Changing a nanobody's side chains against a DUF2513 protein

The target is a DUF2513 domain-containing protein from Bacteroidota: MQFITDDLQQRWWTLEAQLVERFGKKPDLEAILFLIGLQETGFIQEKISKEQKQDLMHVAVCTVLAQSGYYAVEGKDGDGWPHFRQLKELPVMPLPDQENFIKDHVLLYFQQSELPKE

The starting nanobody, numbered sequentially rather than by an antibody scheme: EVQLVESGGGLVQPGGSLRLSCAASGFTISDYPMSWVRQAPGKGLEWIGRIPGKVYTDYNPSLQSLVTISRDNSKNTLYLQMNSLRAEDTATYYCARLDIYSLYYEYWGQGTTVTVSS

Folding the sequences together gives this model.
């Protein structure tokens, strides 16, 4: 499955440019998802372990895919971390399409939100 | 070299319990999202669940009351606890290392077979 590649790529470069302006460097998809995770959890620590980063990435992926009904928030745990229930199976697709699938949902997220502060 | 070796499979009676193990080598298990997947004879792959980091464990909704995924970082080992086993749980069970987005599988084990039968 091929998503709208040319339009997606242009929208993605626009987001990257906005983030470069804010943070002084070009973030990759992993970095953008990490920032979304920090925003959605309010998590604040000077040092973040790789396990914690993976949890933040999980929050970010669930959050952006919830916009298309793949996940729903079920509430927050005692530390304020949102927990998600998967509502439908993710589409099976080749690796390049999987990354574009995530990017499209990241772009939707930022169209409805202010850019992360950090 | 990355290797995943599943163990603990075998014959079990309906209603029984079983714990599967996945010994990881070539990487630190706490650094990557991990997953369990199964394949019943003549069927496709069925996702069981994943453990992205420290806080979250996502499960296939049809299995979530029957399974628990955990890992022991000191032993570099992933576990799958299965309870109330039924004949339809007969399958080869695979451990997998996921990509950083927790969406697709980078490395697979050889599998361990569970047979649920009287």
């Amino acid at each position: 499955m091929q998503f709208i590649t040319d339009d997606l790529q242009q929208r993605w470069w626009t987001l990257e440019a906005q983030l470069v302006e804010r943070f002084g460097k070009k973030p990759d998809l992993e970095a953008i998802l990490f920032l979304i995770g920090l925003q959605e959890t309010g998590f604040i620590q000077e040092k973040i372990s790789k396990e914690q980063k993976q949890d933040l990435m999980h929050v970010a992926v669930c959050t952006v895919l919830a916009q298309s009904g793949y996940y729903a928030v079920e509430g927050k745990d005692g530390d304020g971390w949102p927990h998600f229930r998967q509502l439908k199976e993710l589409p099976v697709m080749p690796l390049p399409d999987q990354e574009n699938f995530i990017k499209d949902h990241v772009l939707l997220y930022f169209q409805q939100s202010e850019l992360p502060k950090e | 070299e990355v290797q995943l070796v599943e163990s603990g499979g075998g014959l079990v009676q309906p209603g029984g319990s079983l714990r599967l193990s996945c010994a990881a080598s070539g990487f630190t298990i706490s650094d990557y999202p991990m997953s369990w997947v199964r394949q019943a004879p003549g069927k496709g792959l069925e996702w069981i669940g994943r453990i992205p980091g420290k806080v979250y464990t996502d499960y296939n909704p049809s299995l979530q009351s029957l399974v628990t995924i955990s890992r022991d970082n000191s032993k570099n080992t992933l576990y799958l606890q299965m309870n109330s086993l039924r004949a339809e749980d007969t399958a080869t069970y695979y451990c997998a290392r996921l990509d950083i987005y927790s969406l697709y599988y980078e490395y697979w084990g050889q599998g361990t077979t569970v047979t649920v039968s009287s």

All structures and outcomes here are computed predictions, with no laboratory measurement behind them.

Round 1 makes the change V55L in the nanobody's CDR2 loop, and it ranks far worse than the start. The valine rests against target D55 and hydrogen-bonds to it through the backbone. The leucine variant cannot be placed reliably on the target. Leucine offers the same backbone, so the old contacts do not explain the drop. The starting design remains the template, the best design so far and the basis for the next change.

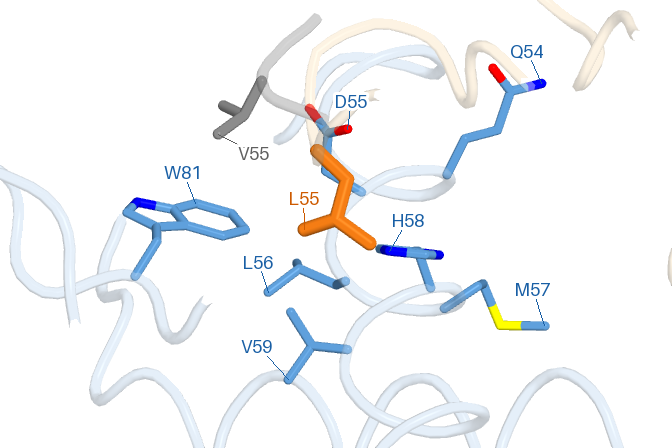
V55L laid onto the template's pose near target D55 and W81, with the old side chain in gray, the new one in orange and target residues in blue. Dashes in these pictures mark polar contacts in a single prediction; the text follows the consensus of the predictions, so the two can differ.

In round 2, D58Y in CDR2 is predicted to diminish binding sharply. The aspartate hydrogen-bonds to target H58, and with tyrosine no dependable binding arrangement emerges. A short acidic side chain may suit that histidine better than a bulky ring.

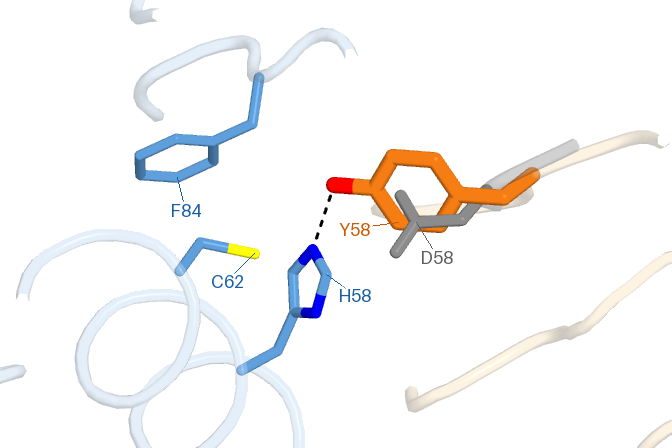
D58Y beside target H58, C62 and F84.

Round 3 tries R50L, also in CDR2, which ranks far worse. The arginine reaches target Y71 with a hydrogen bond, while the variant's position on the target is uncertain. Leucine is shorter and has no polar tip, so lost reach and hydrogen bonding are plausible causes.

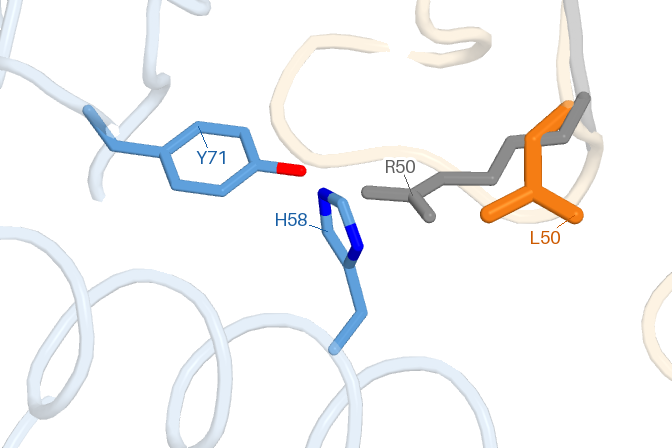
R50L laid onto the template's pose, with target H58 and Y71.

Round 4 brings P52V to CDR2 and is predicted to boost binding. Proline touches target H58, whereas valine lies against both H58 and Q54, one helical turn apart. The backbone hydrogen bond from nanobody G53 moves from target D55 to Q54, and nanobody V55 gains contact with target W81. Removing proline's constraining ring may let the loop settle more closely along the helix. This variant becomes the template.

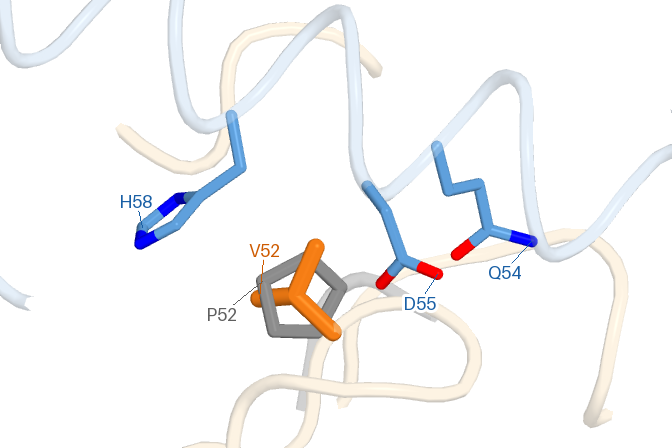
P52V next to target Q54, D55 and H58.

Round 5 applies D58Y to the new template, and it ranks worse. This time the tyrosine can be placed: it keeps a hydrogen bond to target H58 and leans on H58 and F84. Nanobody Y56 trades target H83 for F84, and in CDR3, I100 and Y101 lose contact with target E30 and V61, respectively. The larger ring seems to win local contacts at the expense of the fit elsewhere, so aspartate stays.

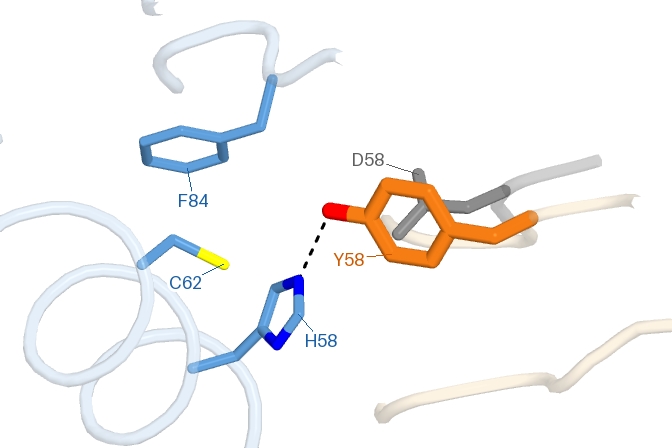
D58Y with target H58, C62 and F84 around it.

Round 6 pairs two CDR2 changes, R50G+V52L, and the result ranks far worse. In the template, R50 only grazes target H58, Y71 and Q86, while V52 fits against target Q54 and H58. The variant has no trustworthy placement. Glycine may loosen the loop, or leucine may crowd the helix, but the pair cannot tell us which.

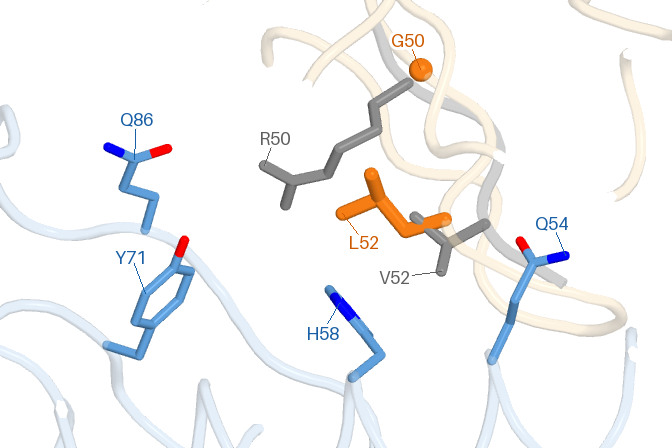
R50G+V52L overlaid on the template's pose, with target Q54, H58, Y71 and Q86.

In round 7, I100H in CDR3 leaves predicted binding about the same. Isoleucine lies against target E30, and histidine instead hydrogen-bonds to target Q54. Nanobody S30 and G53 lose their backbone bonds to that glutamine, while G53 and Y56 gain backbone bonds to target D55. The gains and losses appear to cancel, a reminder that a new hydrogen bond need not be a net benefit. The template keeps isoleucine.

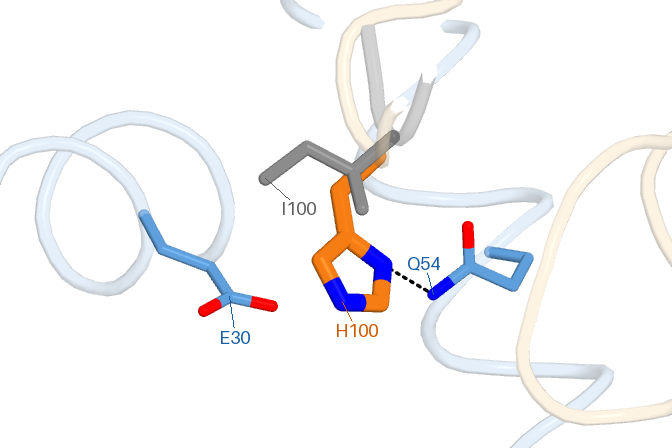
I100H near target E30 and Q54.

Round 8 introduces Y104H in CDR3, which is predicted to diminish binding greatly. The tyrosine sits against target Q98 and hydrogen-bonds to the backbone of target P91. With histidine, the complex is too uncertain to read contacts from. Its smaller ring may be unable to span both sites.

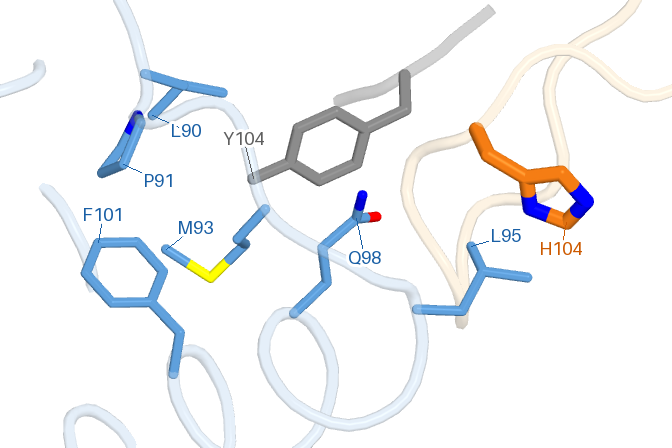
Y104H among target L90, P91, M93 and Q98.

Y104S, in round 9, also ranks far worse. Serine has a hydroxyl, as tyrosine does, but holds it close to the backbone, probably too far from target P91 and with no ring to lay against Q98. Again no reliable complex results, and Y104 stays.

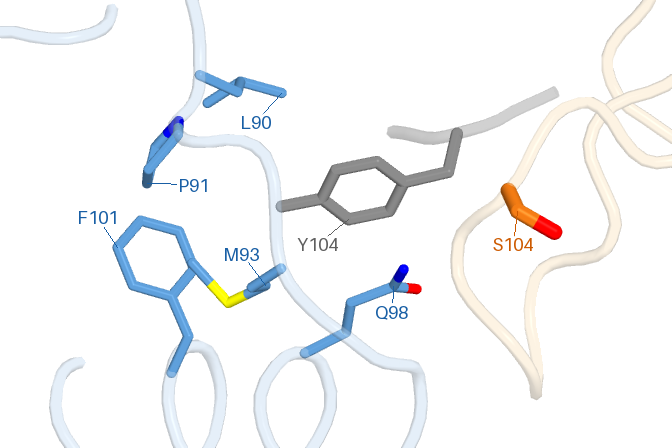
Y104S laid onto the template's pose, near target L90, P91 and Q98.

Round 10 tests D58L, and the variant ranks far worse. Leucine is roughly aspartate's shape but cannot hydrogen-bond to target H58, and no clear binding mode is found. Taken with the tyrosine results, this suggests that the position needs to be both compact and polar.

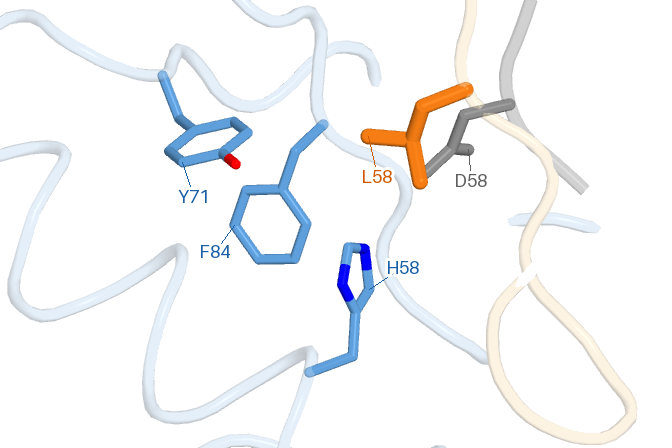
D58L beside target H58, Y71 and F84.

Round 11 combines V55L+Y105E, in CDR2 and CDR3, and ranks better. Leucine does what valine did, keeping the backbone bond to target D55 and touching D55 and W81. Nanobody position 105 makes no lasting target contact with either side chain, so the contacts do not explain the gain. V55L alone fared badly in round 1, but that was before P52V, and the difference could come from that change, from Y105E or from both. The pair is carried into the template.

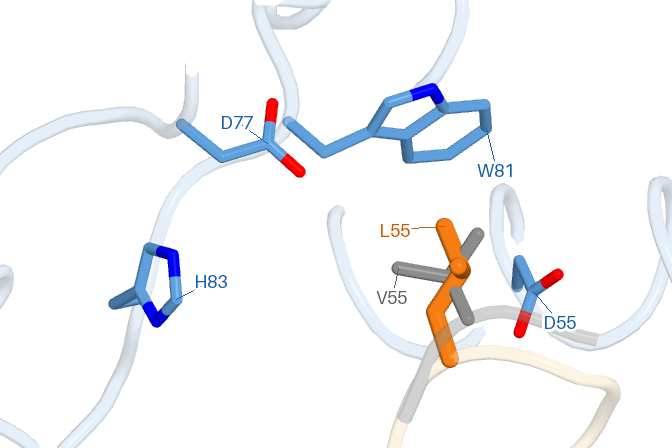
V55L with target D55, D77, W81 and H83.

In round 12, V52I is predicted to diminish binding by a wide margin. Isoleucine still touches target H58 but loses valine's contact with Q54. Nanobody D58 also loses its hydrogen bond to target H58, and I100 and Y101 lose target E30 and L29, respectively. One extra carbon appears enough to disturb both loops, which suggests that space against this helix is tight. Valine is retained.

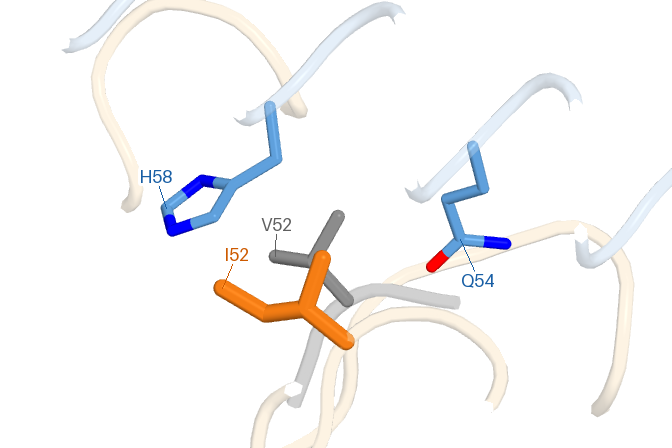
V52I next to target Q54 and H58.

Round 13 makes the change Y104T, which ranks far worse. The template's tyrosine rests on target Q98, and the threonine variant cannot be positioned with any certainty. Histidine, serine and threonine are all polar and all smaller than tyrosine, so the size and reach of its ring are probably what matter.

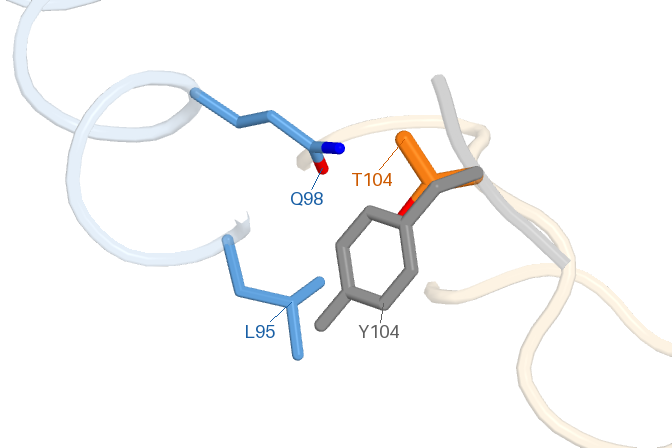
Y104T overlaid on the template's pose, with target L95 and Q98.

Round 14 changes two CDR3 neighbors, I100N+Y101D, and predicted binding diminishes steeply. In the template, I100 touches target E30, and Y101 nestles among target L29, L33, M57 and I102. The variant yields no credible complex. Placing a charged aspartate in that hydrophobic patch would probably be costly, although the asparagine may share the blame.

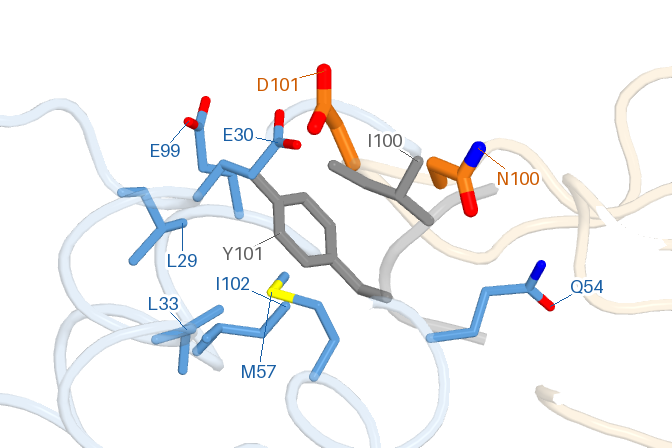
I100N+Y101D laid onto the template's pose, with target L29, E30, L33, M57 and I102.

R50I+Y101A follows in round 15 and ranks far worse. Isoleucine cannot supply the arginine's hydrogen bond, which in this template goes to target Q86, and alanine removes the ring that covers the hydrophobic patch. How the variant would sit is unresolved, and either loss could be responsible. The template is unchanged.

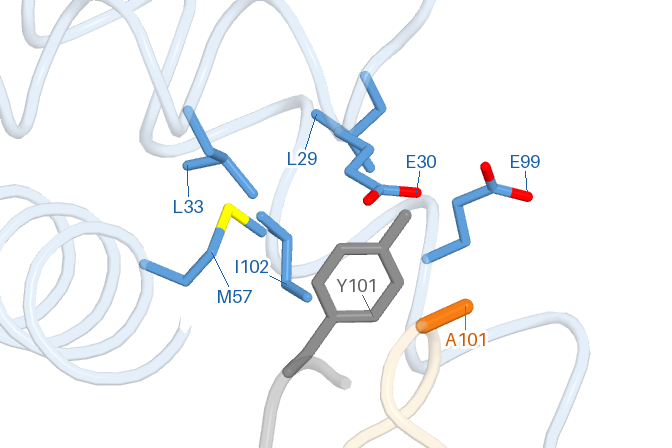
Y101A overlaid on the template's pose, with target L29, L33, M57 and I102.

Round 16 tries K54R in CDR2, and it is predicted to boost binding. Arginine keeps lysine's backbone bond to target D55 and adds a contact with target E51, which nanobody S30 gives up. Nanobody Y104 also gains target L90. Arginine's longer, broader positive side chain may suit this acidic stretch of helix, though no salt bridge from it is modelled. The change joins the template.

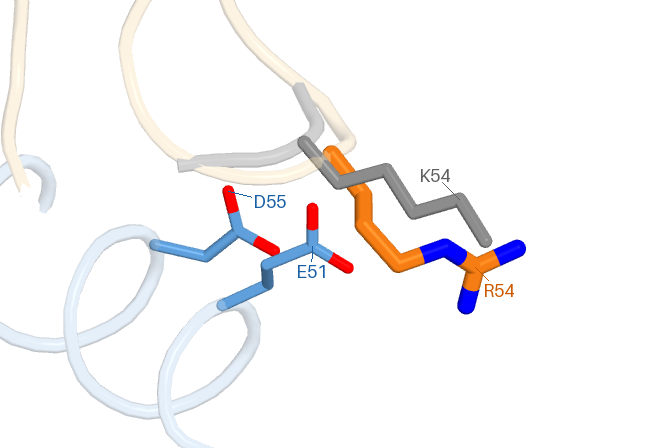
K54R beside target E51 and D55.

Round 17 makes Y56F+E105Y, in CDR2 and CDR3, and the pair ranks worse. Phenylalanine keeps the ring's contacts with target D55, H58, V59 and H83, but without a hydroxyl it loses the hydrogen bond to the backbone of target P82. Nanobody S102 also loses its bond to target H58, and L103 its contact with target L65. The missing hydroxyl is a plausible cause. However, the pair also undoes part of round 11, so position 105 may contribute despite still having no stable target contact.

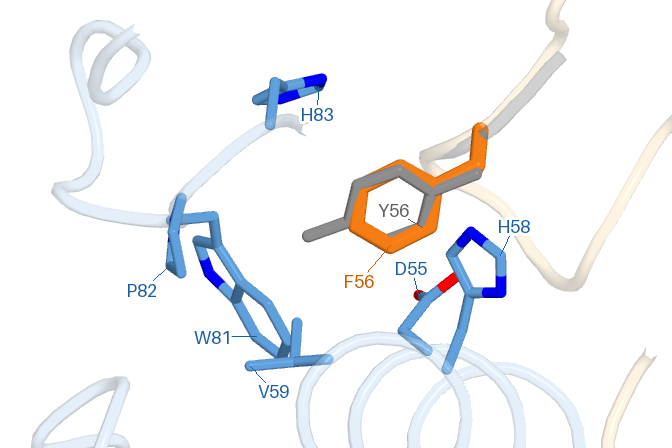
Y56F among target D55, H58, V59, P82 and H83.

The best design overall is the template from round 16, carrying P52V+K54R+V55L+Y105E. It ranks far better than the start, and its interface is predicted with moderate confidence.

Its sequence is: EVQLVESGGGLVQPGGSLRLSCAASGFTISDYPMSWVRQAPGKGLEWIGRIVGRLYTDYNPSLQSLVTISRDNSKNTLYLQMNSLRAEDTATYYCARLDIYSLYEEYWGQGTTVTVSS

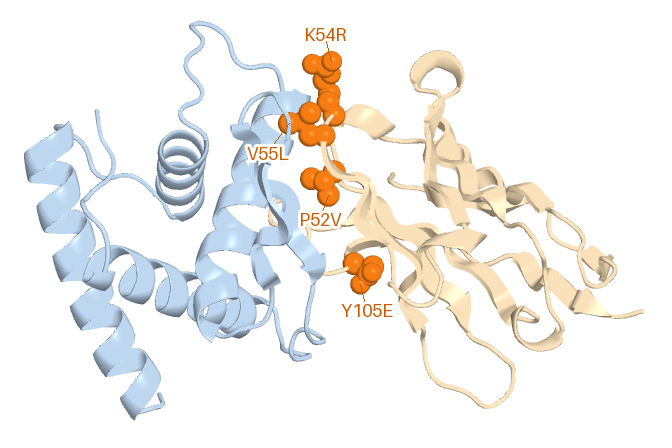
The whole final complex, with the target in pale blue, the nanobody in pale orange and the side chains that differ from the start as orange spheres.

Against this target, the predictions favor a CDR2 that fits closely along the helix bearing target E51, Q54, D55 and H58. On the nanobody, that means valine at 52, arginine at 54 beside the acidic residues, and a compact aspartate at 58 to bond with the target histidine. They also favor keeping the long, polar R50, which reaches target Y71 and Q86, and probably tyrosine at 56, which offers both a ring and a hydroxyl. Nanobody L55 and E105 are supported only as a pair, with V52 already present.

In CDR3, the favored design lays large side chains on a mostly hydrophobic surface. Nanobody Y101 covers target L29, L33, M57, V61 and I102, nanobody L103 meets target V61, L65, L90 and I102, and nanobody Y104 spans target L90, P91 and Q98. The evidence is firmest for Y104, since Y101 is changed only in pairs and L103 not at all, while position 100 accepts isoleucine or histidine. The predictions argue against shrinking Y104, stripping the ring from Y101, replacing R50 with a nonpolar residue, putting a bulky or greasy side chain at 58, or going larger than valine at 52.